A binder for this site on a type II toxin-antitoxin system RelE/ParE family toxin from Eubacteriales faced a problem of mixed chemistry. Aromatic and aliphatic side chains lay among charged groups and exposed backbone, and any polar group stripped of water would need a new partner.

The target sequence was: MAKVQISPLAQQDMLNIRQYIETELGNPVAARRTVERILKAVRQLEQFPLSGAPLQYNGVDTGYRYVTSGNYVAFYIGTHTTAQVVRVLYGRRDTIRILLGHSFQPEETEEDIE

The starting nanobody was: QWQLVESGGGLVQAGGSLRLSCTASGFTFSDFTMGWYRQTAGNEREWVAAIGIGGSTNYADSVKGRFTISRDNAKNTVYLQMNSLKPEDTAVYYCAAIDLFPPDGSGPIEYWGQGTPVTVSS

In silico complex, binder last:
Amino acid sequence: MAKVQISPLAQQDMLNIRQYIETELGNPVAARRTVERILKAVRQLEQFPLSGAPLQYNGVDTGYRYVTSGNYVAFYIGTHTTAQVVRVLYGRRDTIRILLGHSFQPEETEEDIE
Amino acid sequence: QWQLVESGGGLVQAGGSLRLSCTASGFTFSDFTMGWYRQTAGNEREWVAAIGIGGSTNYADSVKGRFTISRDNAKNTVYLQMNSLKPEDTAVYYCAAIDLFPPDGSGPIEYWGQGTPVTVSS
């Protein structure tokens, strides 16, 4: 089983996601559900730390991988024995379009943030 | 301010070796994906090798098995060991540091050195 670690910045990302859905969208049930689904996707890396897609930038492998949960993307560094989550970002952000291009197409939902 | 400085380029005969270095200042080196690129006159800059923040390495097919990228985070330095050099490896070699995840959520930010020329004679 691989060790999965969530960086302080990724923890803050998930808190920000929860807070936005809960307070700005007024939907505490969706906020909790969204974070739980992200964590479930991340926890699966315990069994398969290299299962996330390799992240390329301008055609170059960066050393990062990613997994998706709905409209959210968790970026991580994986080895055979570890997965270190570095960021969790909303998929409609410009950063995701630049990094993933056609590899990720976020869906419109009431949980969308920008 | 921040800076990337390449060194180690020069003239070498085919089959020879060179070791390029790139030293960073003004930012937290260990947080960056580092890469080497090269460019010949009249052509676009071509990726050569990259090393991630976790130490994973990747190479262009044209250099795989001959070039080795490494990093020393204590010295803020990335290296490119170039073995079995060919005339086709002649180029200006550039070091790059890439911040894929700026804290403000903007897109990736690229930092480039000035380049170090490498000439491989036949």

All structures and effects on binding were computed predictions, not measurements. Numbering ran sequentially along each chain, not by an antibody scheme. Substituted residues belonged to the binder, and the partners named for them to the target.

The first variant changed aspartate 31 to leucine, at a CDR1 position with no steady target contact. It was predicted to bind more tightly and became the working design. The Leu31 backbone hydrogen-bonded to target Tyr64, and binder Asn58 settled against Val60. Since that hydrogen bond needed no particular side chain, the benefit may have come from loop positioning or removal of a charge.

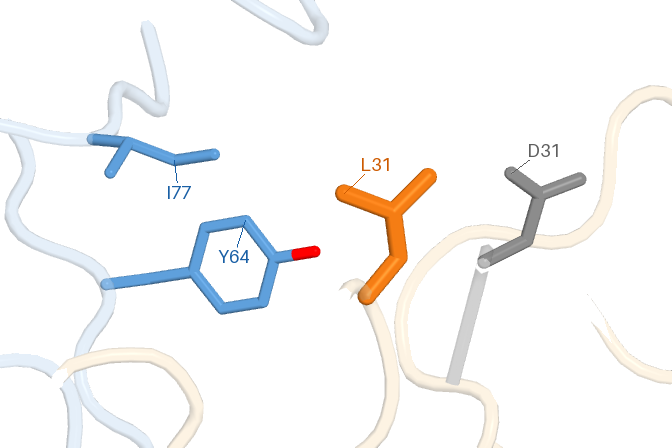
Aspartate 31 to leucine near target Tyr64 and Ile77, with the old side chain gray, the new one orange and target residues blue. Throughout, dashed lines are the polar contacts of just the one model drawn; the text goes by what most predictions agree on, which may be fewer bonds.

Next came isoleucine 53 to tyrosine, phenylalanine 101 to glutamate and proline 108 to tyrosine. Ile53 had touched target Thr62, Gly63, Tyr64 and Ile77. In CDR3, Phe101 had nestled among Leu55, Tyr64, Phe75, Val86, Arg87 and Leu99, and Pro108 against Tyr57, Ile98 and Leu99. The working design remained by far the better predicted binder. No reliable pose emerged; burying a carboxylate in a largely nonpolar pocket was one plausible cause.

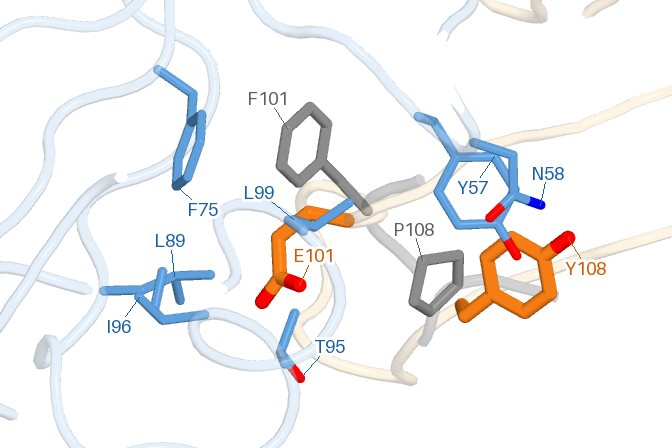
Phenylalanine 101 to glutamate and proline 108 to tyrosine, overlaid on the earlier pose near target Tyr57, Phe75 and Leu99.

Glutamate 110 to phenylalanine replaced a CDR3 residue hydrogen-bonded to target Tyr57. The modelled interaction roughly matched that of the working design, which was retained. Phe110 lay against Tyr57, so ring packing perhaps repaid the lost bond.

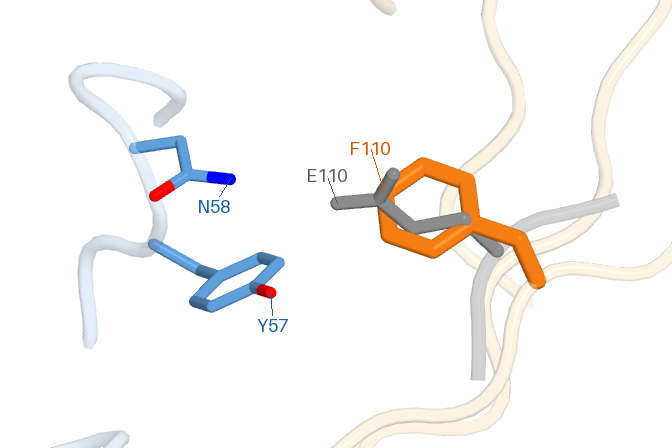
Glutamate 110 to phenylalanine beside target Tyr57 and Asn58.

Serine 56 to glycine was paired with serine 106 to glutamate. Ser56, in CDR2, had hydrogen-bonded to target Asp61, while Ser106, in CDR3, had grazed Thr95. The complex was predicted to be more stable, and both were kept. Gly56 gave up its bond, but Glu106 formed a salt bridge with Arg93 and hydrogen bonds to the side chain and backbone of Thr95. These probably outweighed the loss, although neither substitution was tested alone.

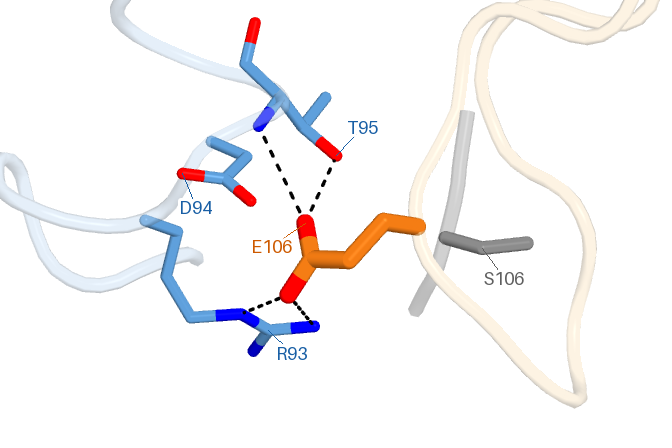
Serine 106 to glutamate beside target Arg93, Asp94 and Thr95.

Phenylalanine 101 to tryptophan and proline 102 to glutamate altered the pocket residue and its neighbour, whose backbone bonded to target Arg87. Predicted binding appeared diminished, and the pair was dropped. The Arg87 bond survived, but Trp101 missed Leu99 and binder Glu106 lost its salt bridge. A larger ring or the loss of proline's rigidity may have displaced the loop.

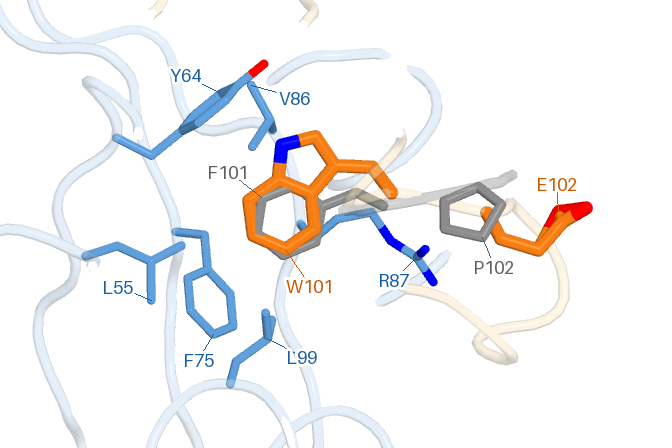
Phenylalanine 101 to tryptophan and proline 102 to glutamate near target Tyr64, Phe75, Arg87 and Leu99.

Glutamate 110 to glutamine neutralised the hydrogen-bond partner of target Tyr57. Binding was computed to be tighter, and the substitution was carried forward. Gln110 only brushed Tyr57 and Asn58, while the binder's Phe101 backbone gained a bond to Arg87. The local contacts did not explain the improvement.

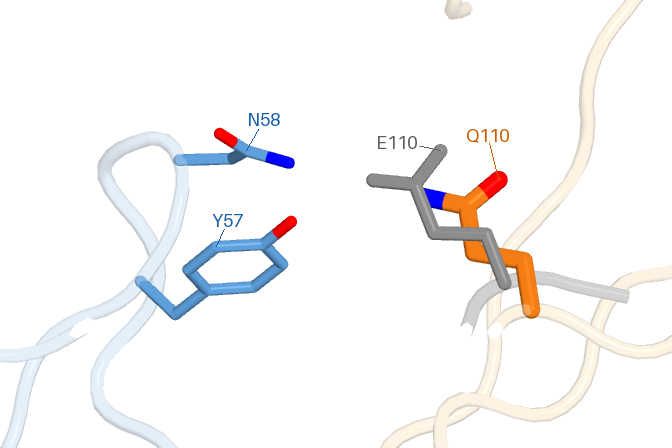
Glutamate 110 to glutamine beside target Tyr57 and Asn58.

Glutamate 106 to histidine replaced the carboxylate that engaged target Arg93, Asp94 and Thr95. The working design was expected to be the better binder and stayed. His106 scarcely reached Thr95, and the salt bridge and hydrogen bonds at this position vanished. This single substitution suggested that the patch rewarded a negatively charged hydrogen-bond acceptor.

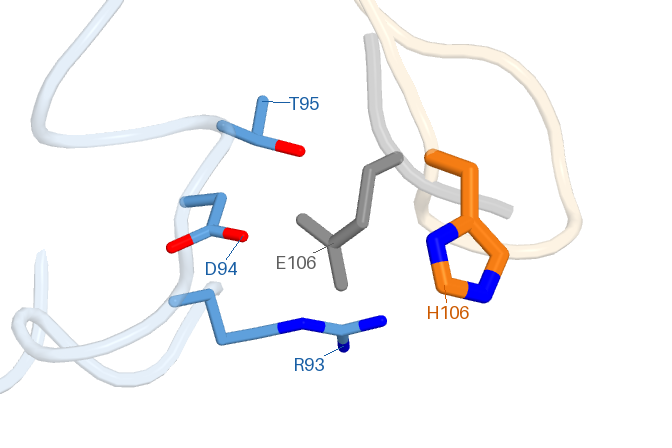
Glutamate 106 to histidine beside target Arg93, Asp94 and Thr95.

Another variant combined threonine 33 to valine, glutamate 106 to aspartate and glutamine 110 to phenylalanine. Thr33 had lightly touched target Thr62, Glu106 had held the Arg93 patch, and Gln110 had skimmed Tyr57 and Asn58. Carrying all three, the binder formed a stronger predicted interaction and became the working design. Val33 packed against Thr62, Asp106 kept the salt bridge and Thr95 bonds despite the nearby negative charge of Asp94, and Phe110 hardly met Tyr57. Valine's added packing may have helped, but the credit could not be divided.

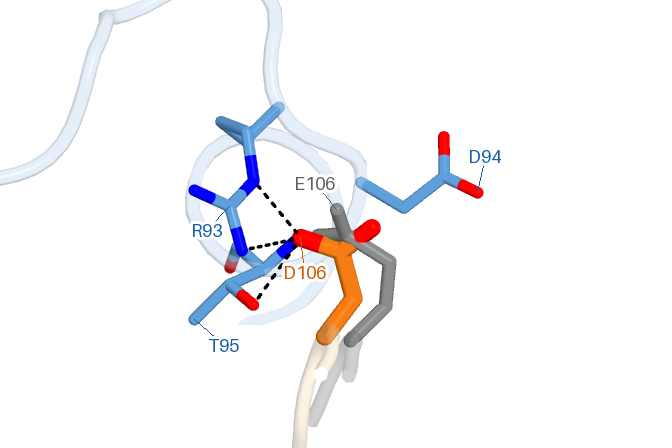
Glutamate 106 to aspartate beside target Arg93, Asp94 and Thr95.

Leucine 100 to phenylalanine came with phenylalanine 101 to proline and aspartate 106 to asparagine. Binder Leu100 had contacted Tyr57, Thr62, Tyr64 and Leu99; the other two had occupied the pocket and the Arg93 patch. The modelled complex was far less stable, and none was kept. Phe100 still found nonpolar partners, but Pro101 lost Arg87, Thr95 and Leu99, and Asn106 merely grazed Thr95. An underfilled pocket and a missing salt bridge probably compounded each other.

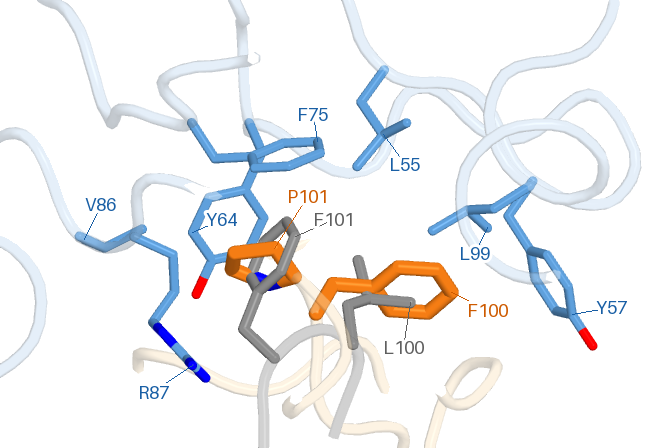
Phenylalanine 101 to proline and leucine 100 to phenylalanine near target Tyr57, Tyr64, Phe75 and Val86.

Isoleucine 53 to leucine rearranged a CDR2 side chain resting on target Gly63, Tyr64 and Ile77. Computed binding appeared essentially unaffected, so isoleucine stayed. Leu53 lost Gly63 but preserved the other packing and the backbone bond to Thr62, suggesting that either isomer could cover this surface.

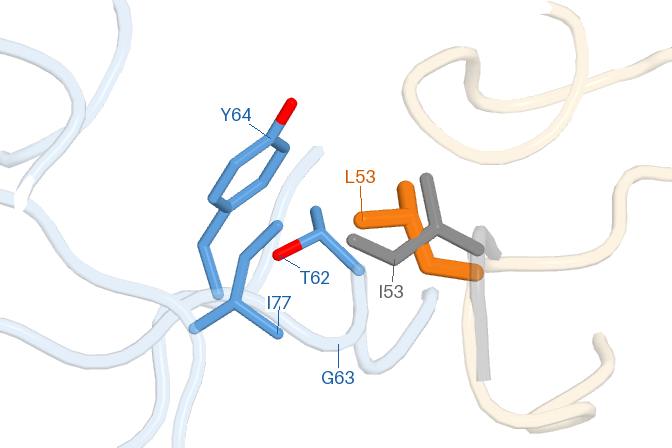
Isoleucine 53 to leucine beside target Thr62, Gly63, Tyr64 and Ile77.

Isoleucine 53 to leucine, on that same surface, was then combined with aspartate 106 to arginine, at the salt bridge to target Arg93. The variant was predicted to bind more loosely and was set aside. Leu53 behaved as before, while Arg106 made only glancing contact with Thr95. Because leucine alone had been neutral, the charge reversal near Arg93 was the likely cause.

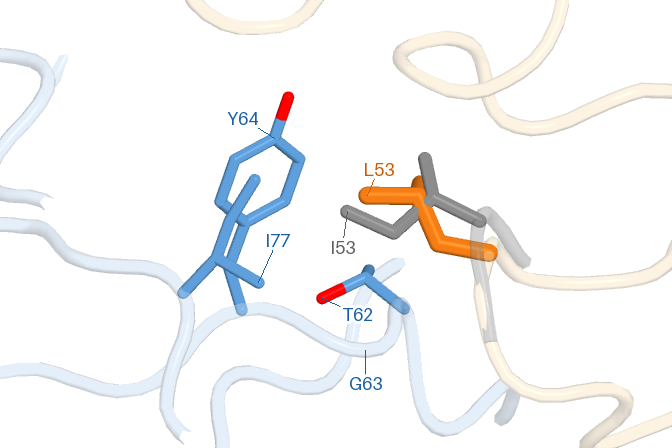
Isoleucine 53 to leucine in the paired variant, with target Thr62, Gly63, Tyr64 and Ile77.

Phenylalanine 101 to aspartate, proline 103 to isoleucine and aspartate 106 to tyrosine changed residues touching the pocket, target Leu9 and the Arg93 patch, respectively. The working design far outperformed this variant in prediction and was retained. The binder could not be placed with confidence, plausibly because its nonpolar and ionic anchors had been removed together.

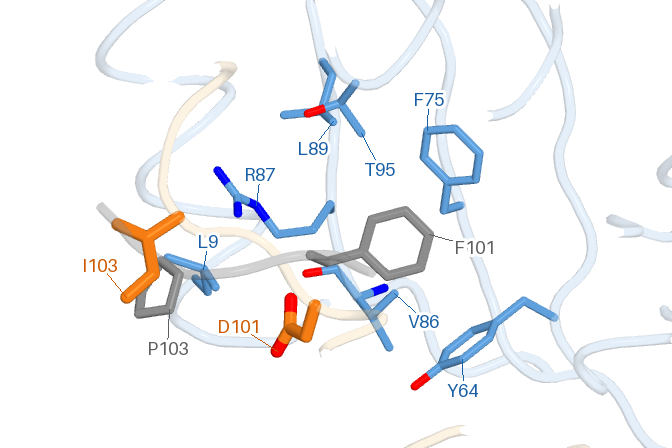
Phenylalanine 101 to aspartate and proline 103 to isoleucine, overlaid on the earlier pose near target Leu9, Tyr64, Phe75 and Arg87.

Alanine 50 to glutamine and glycine 52 to tryptophan enlarged two CDR2 residues. Ala50 had rested on target Val60, and Gly52 had skirted Val60, Asp61 and Thr62. The modelled interaction was far weaker, and both were discarded. The pose shifted: Gln50 met target Ser103 and Phe104, Trp52 met target Tyr57, Thr62, Leu100 and Phe104, and binder Leu31 and Val33 lost their contacts. The original arrangement apparently lacked room for so much bulk.

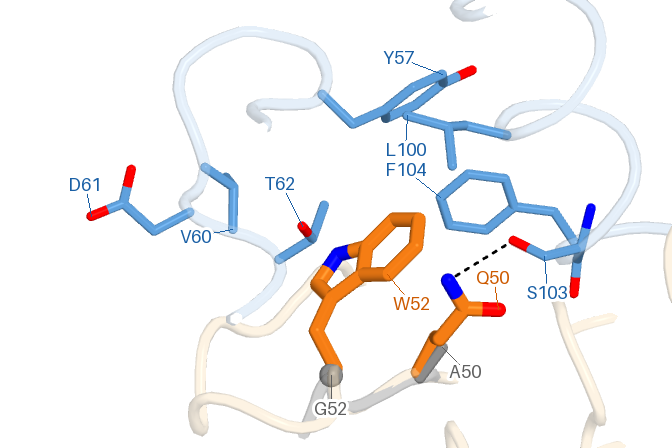
Glycine 52 to tryptophan and alanine 50 to glutamine, with the old binder overlaid on the new pose near target Val60, Thr62, Ser103 and Phe104.

Alanine 50 to leucine and aspartate 106 to serine altered partners of target Val60 and Arg93, respectively. The complex was expected to be less stable, and neither was adopted. Leu50 reached target Asn58 as well as Val60, but Ser106 made only faint contacts. Loss of the carboxylate probably mattered, although leucine's effect was not isolated.

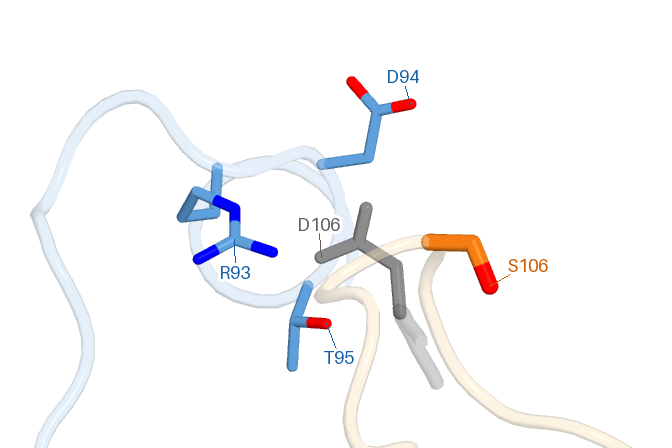
Aspartate 106 to serine beside target Arg93, Asp94 and Thr95.

Proline 108 to tyrosine, now alone, replaced a compact ring lying against target Tyr57 and Ile98. Predicted binding appeared greatly diminished, so proline stayed. Tyr108 retained only Tyr57, while binder Leu100 lost Tyr64 and binder Ala50 lost Val60. Proline's small size and constrained backbone may have helped seat the whole loop.

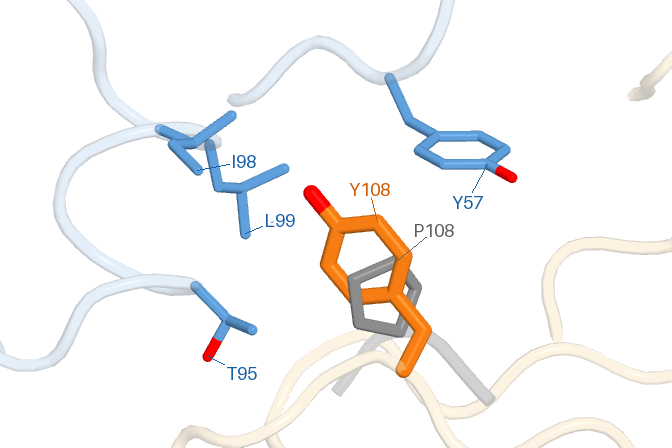
Proline 108 to tyrosine near target Tyr57, Thr95, Ile98 and Leu99.

Leucine 31 to tyrosine accompanied glycine 56 to lysine and phenylalanine 101 to glutamate. Leu31 had bonded through its backbone to target Tyr64, Gly56 had brushed Val60 and Asp61, and Phe101 had filled the pocket. Binding was computed to be far looser, and the variant was dropped. As in the other variants with an acid at 101, no dependable pose emerged, which implicated charge burial without isolating it.

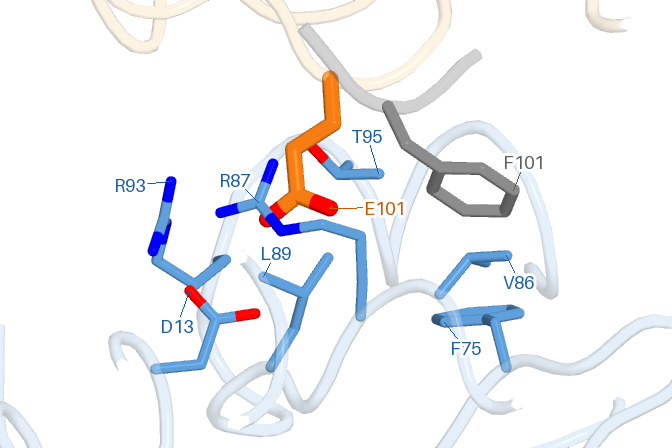
Phenylalanine 101 to glutamate, overlaid on the earlier pose near target Phe75, Val86, Arg87 and Leu89.

Leucine 31 to arginine, aspartate 106 to glutamate and proline 108 to leucine changed the partners of target Tyr64, of the Arg93 patch, and of Tyr57 and Ile98. The working design remained the better predicted binder. Arg31 added contacts with Ile77 and Gln84, and Leu108 with Leu99, while Glu106 kept the salt bridge but not the Thr95 bonds. Since glutamate had served well earlier, a loop altered by the loss of proline was one possible explanation.

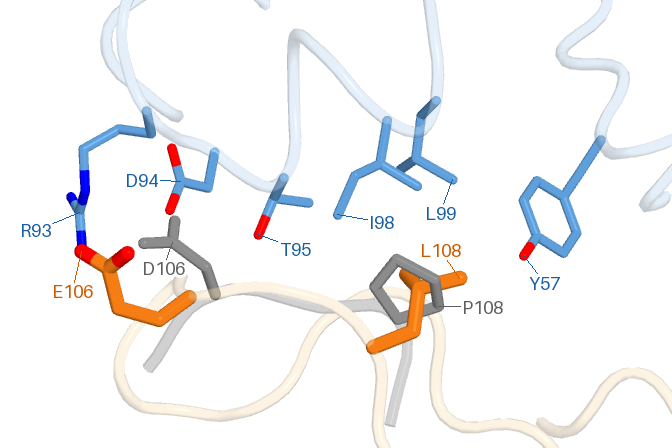
Aspartate 106 to glutamate and proline 108 to leucine near target Tyr57, Arg93, Thr95 and Ile98.

The best design overall carried Leu31, Val33, Gly56, Asp106 and Phe110. It had a confidently modelled interface and was predicted to bind far better than the starting nanobody.

Its sequence was: QWQLVESGGGLVQAGGSLRLSCTASGFTFSLFVMGWYRQTAGNEREWVAAIGIGGGTNYADSVKGRFTISRDNAKNTVYLQMNSLKPEDTAVYYCAAIDLFPPDGDGPIFYWGQGTPVTVSS

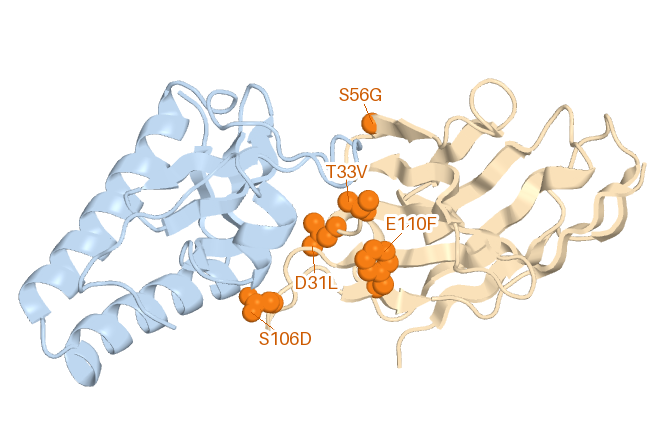
The final complex, with the target pale blue, the binder pale orange and side chains differing from the start as orange spheres.

The predictions favoured a binder whose CDR3 answered both chemistries of the site: phenylalanine at 101 for the pocket around target Tyr64, Phe75 and Val86, and aspartate or glutamate at 106 for Arg93 and Thr95. Binder Leu100 and Pro108 covered target Tyr57, and the Pro102 backbone bonded to Arg87. Elsewhere on the binder, the predictions favoured leucine over aspartate at 31, accepted valine at 33 and either isoleucine or leucine at 53, and leaned towards small residues at 50 and 52. Position 110 needed no hydrogen bond. They disfavoured tyrosine at 108, loss of the acid at 106 and every variant that replaced Phe101, most severely those placing an acid or proline there.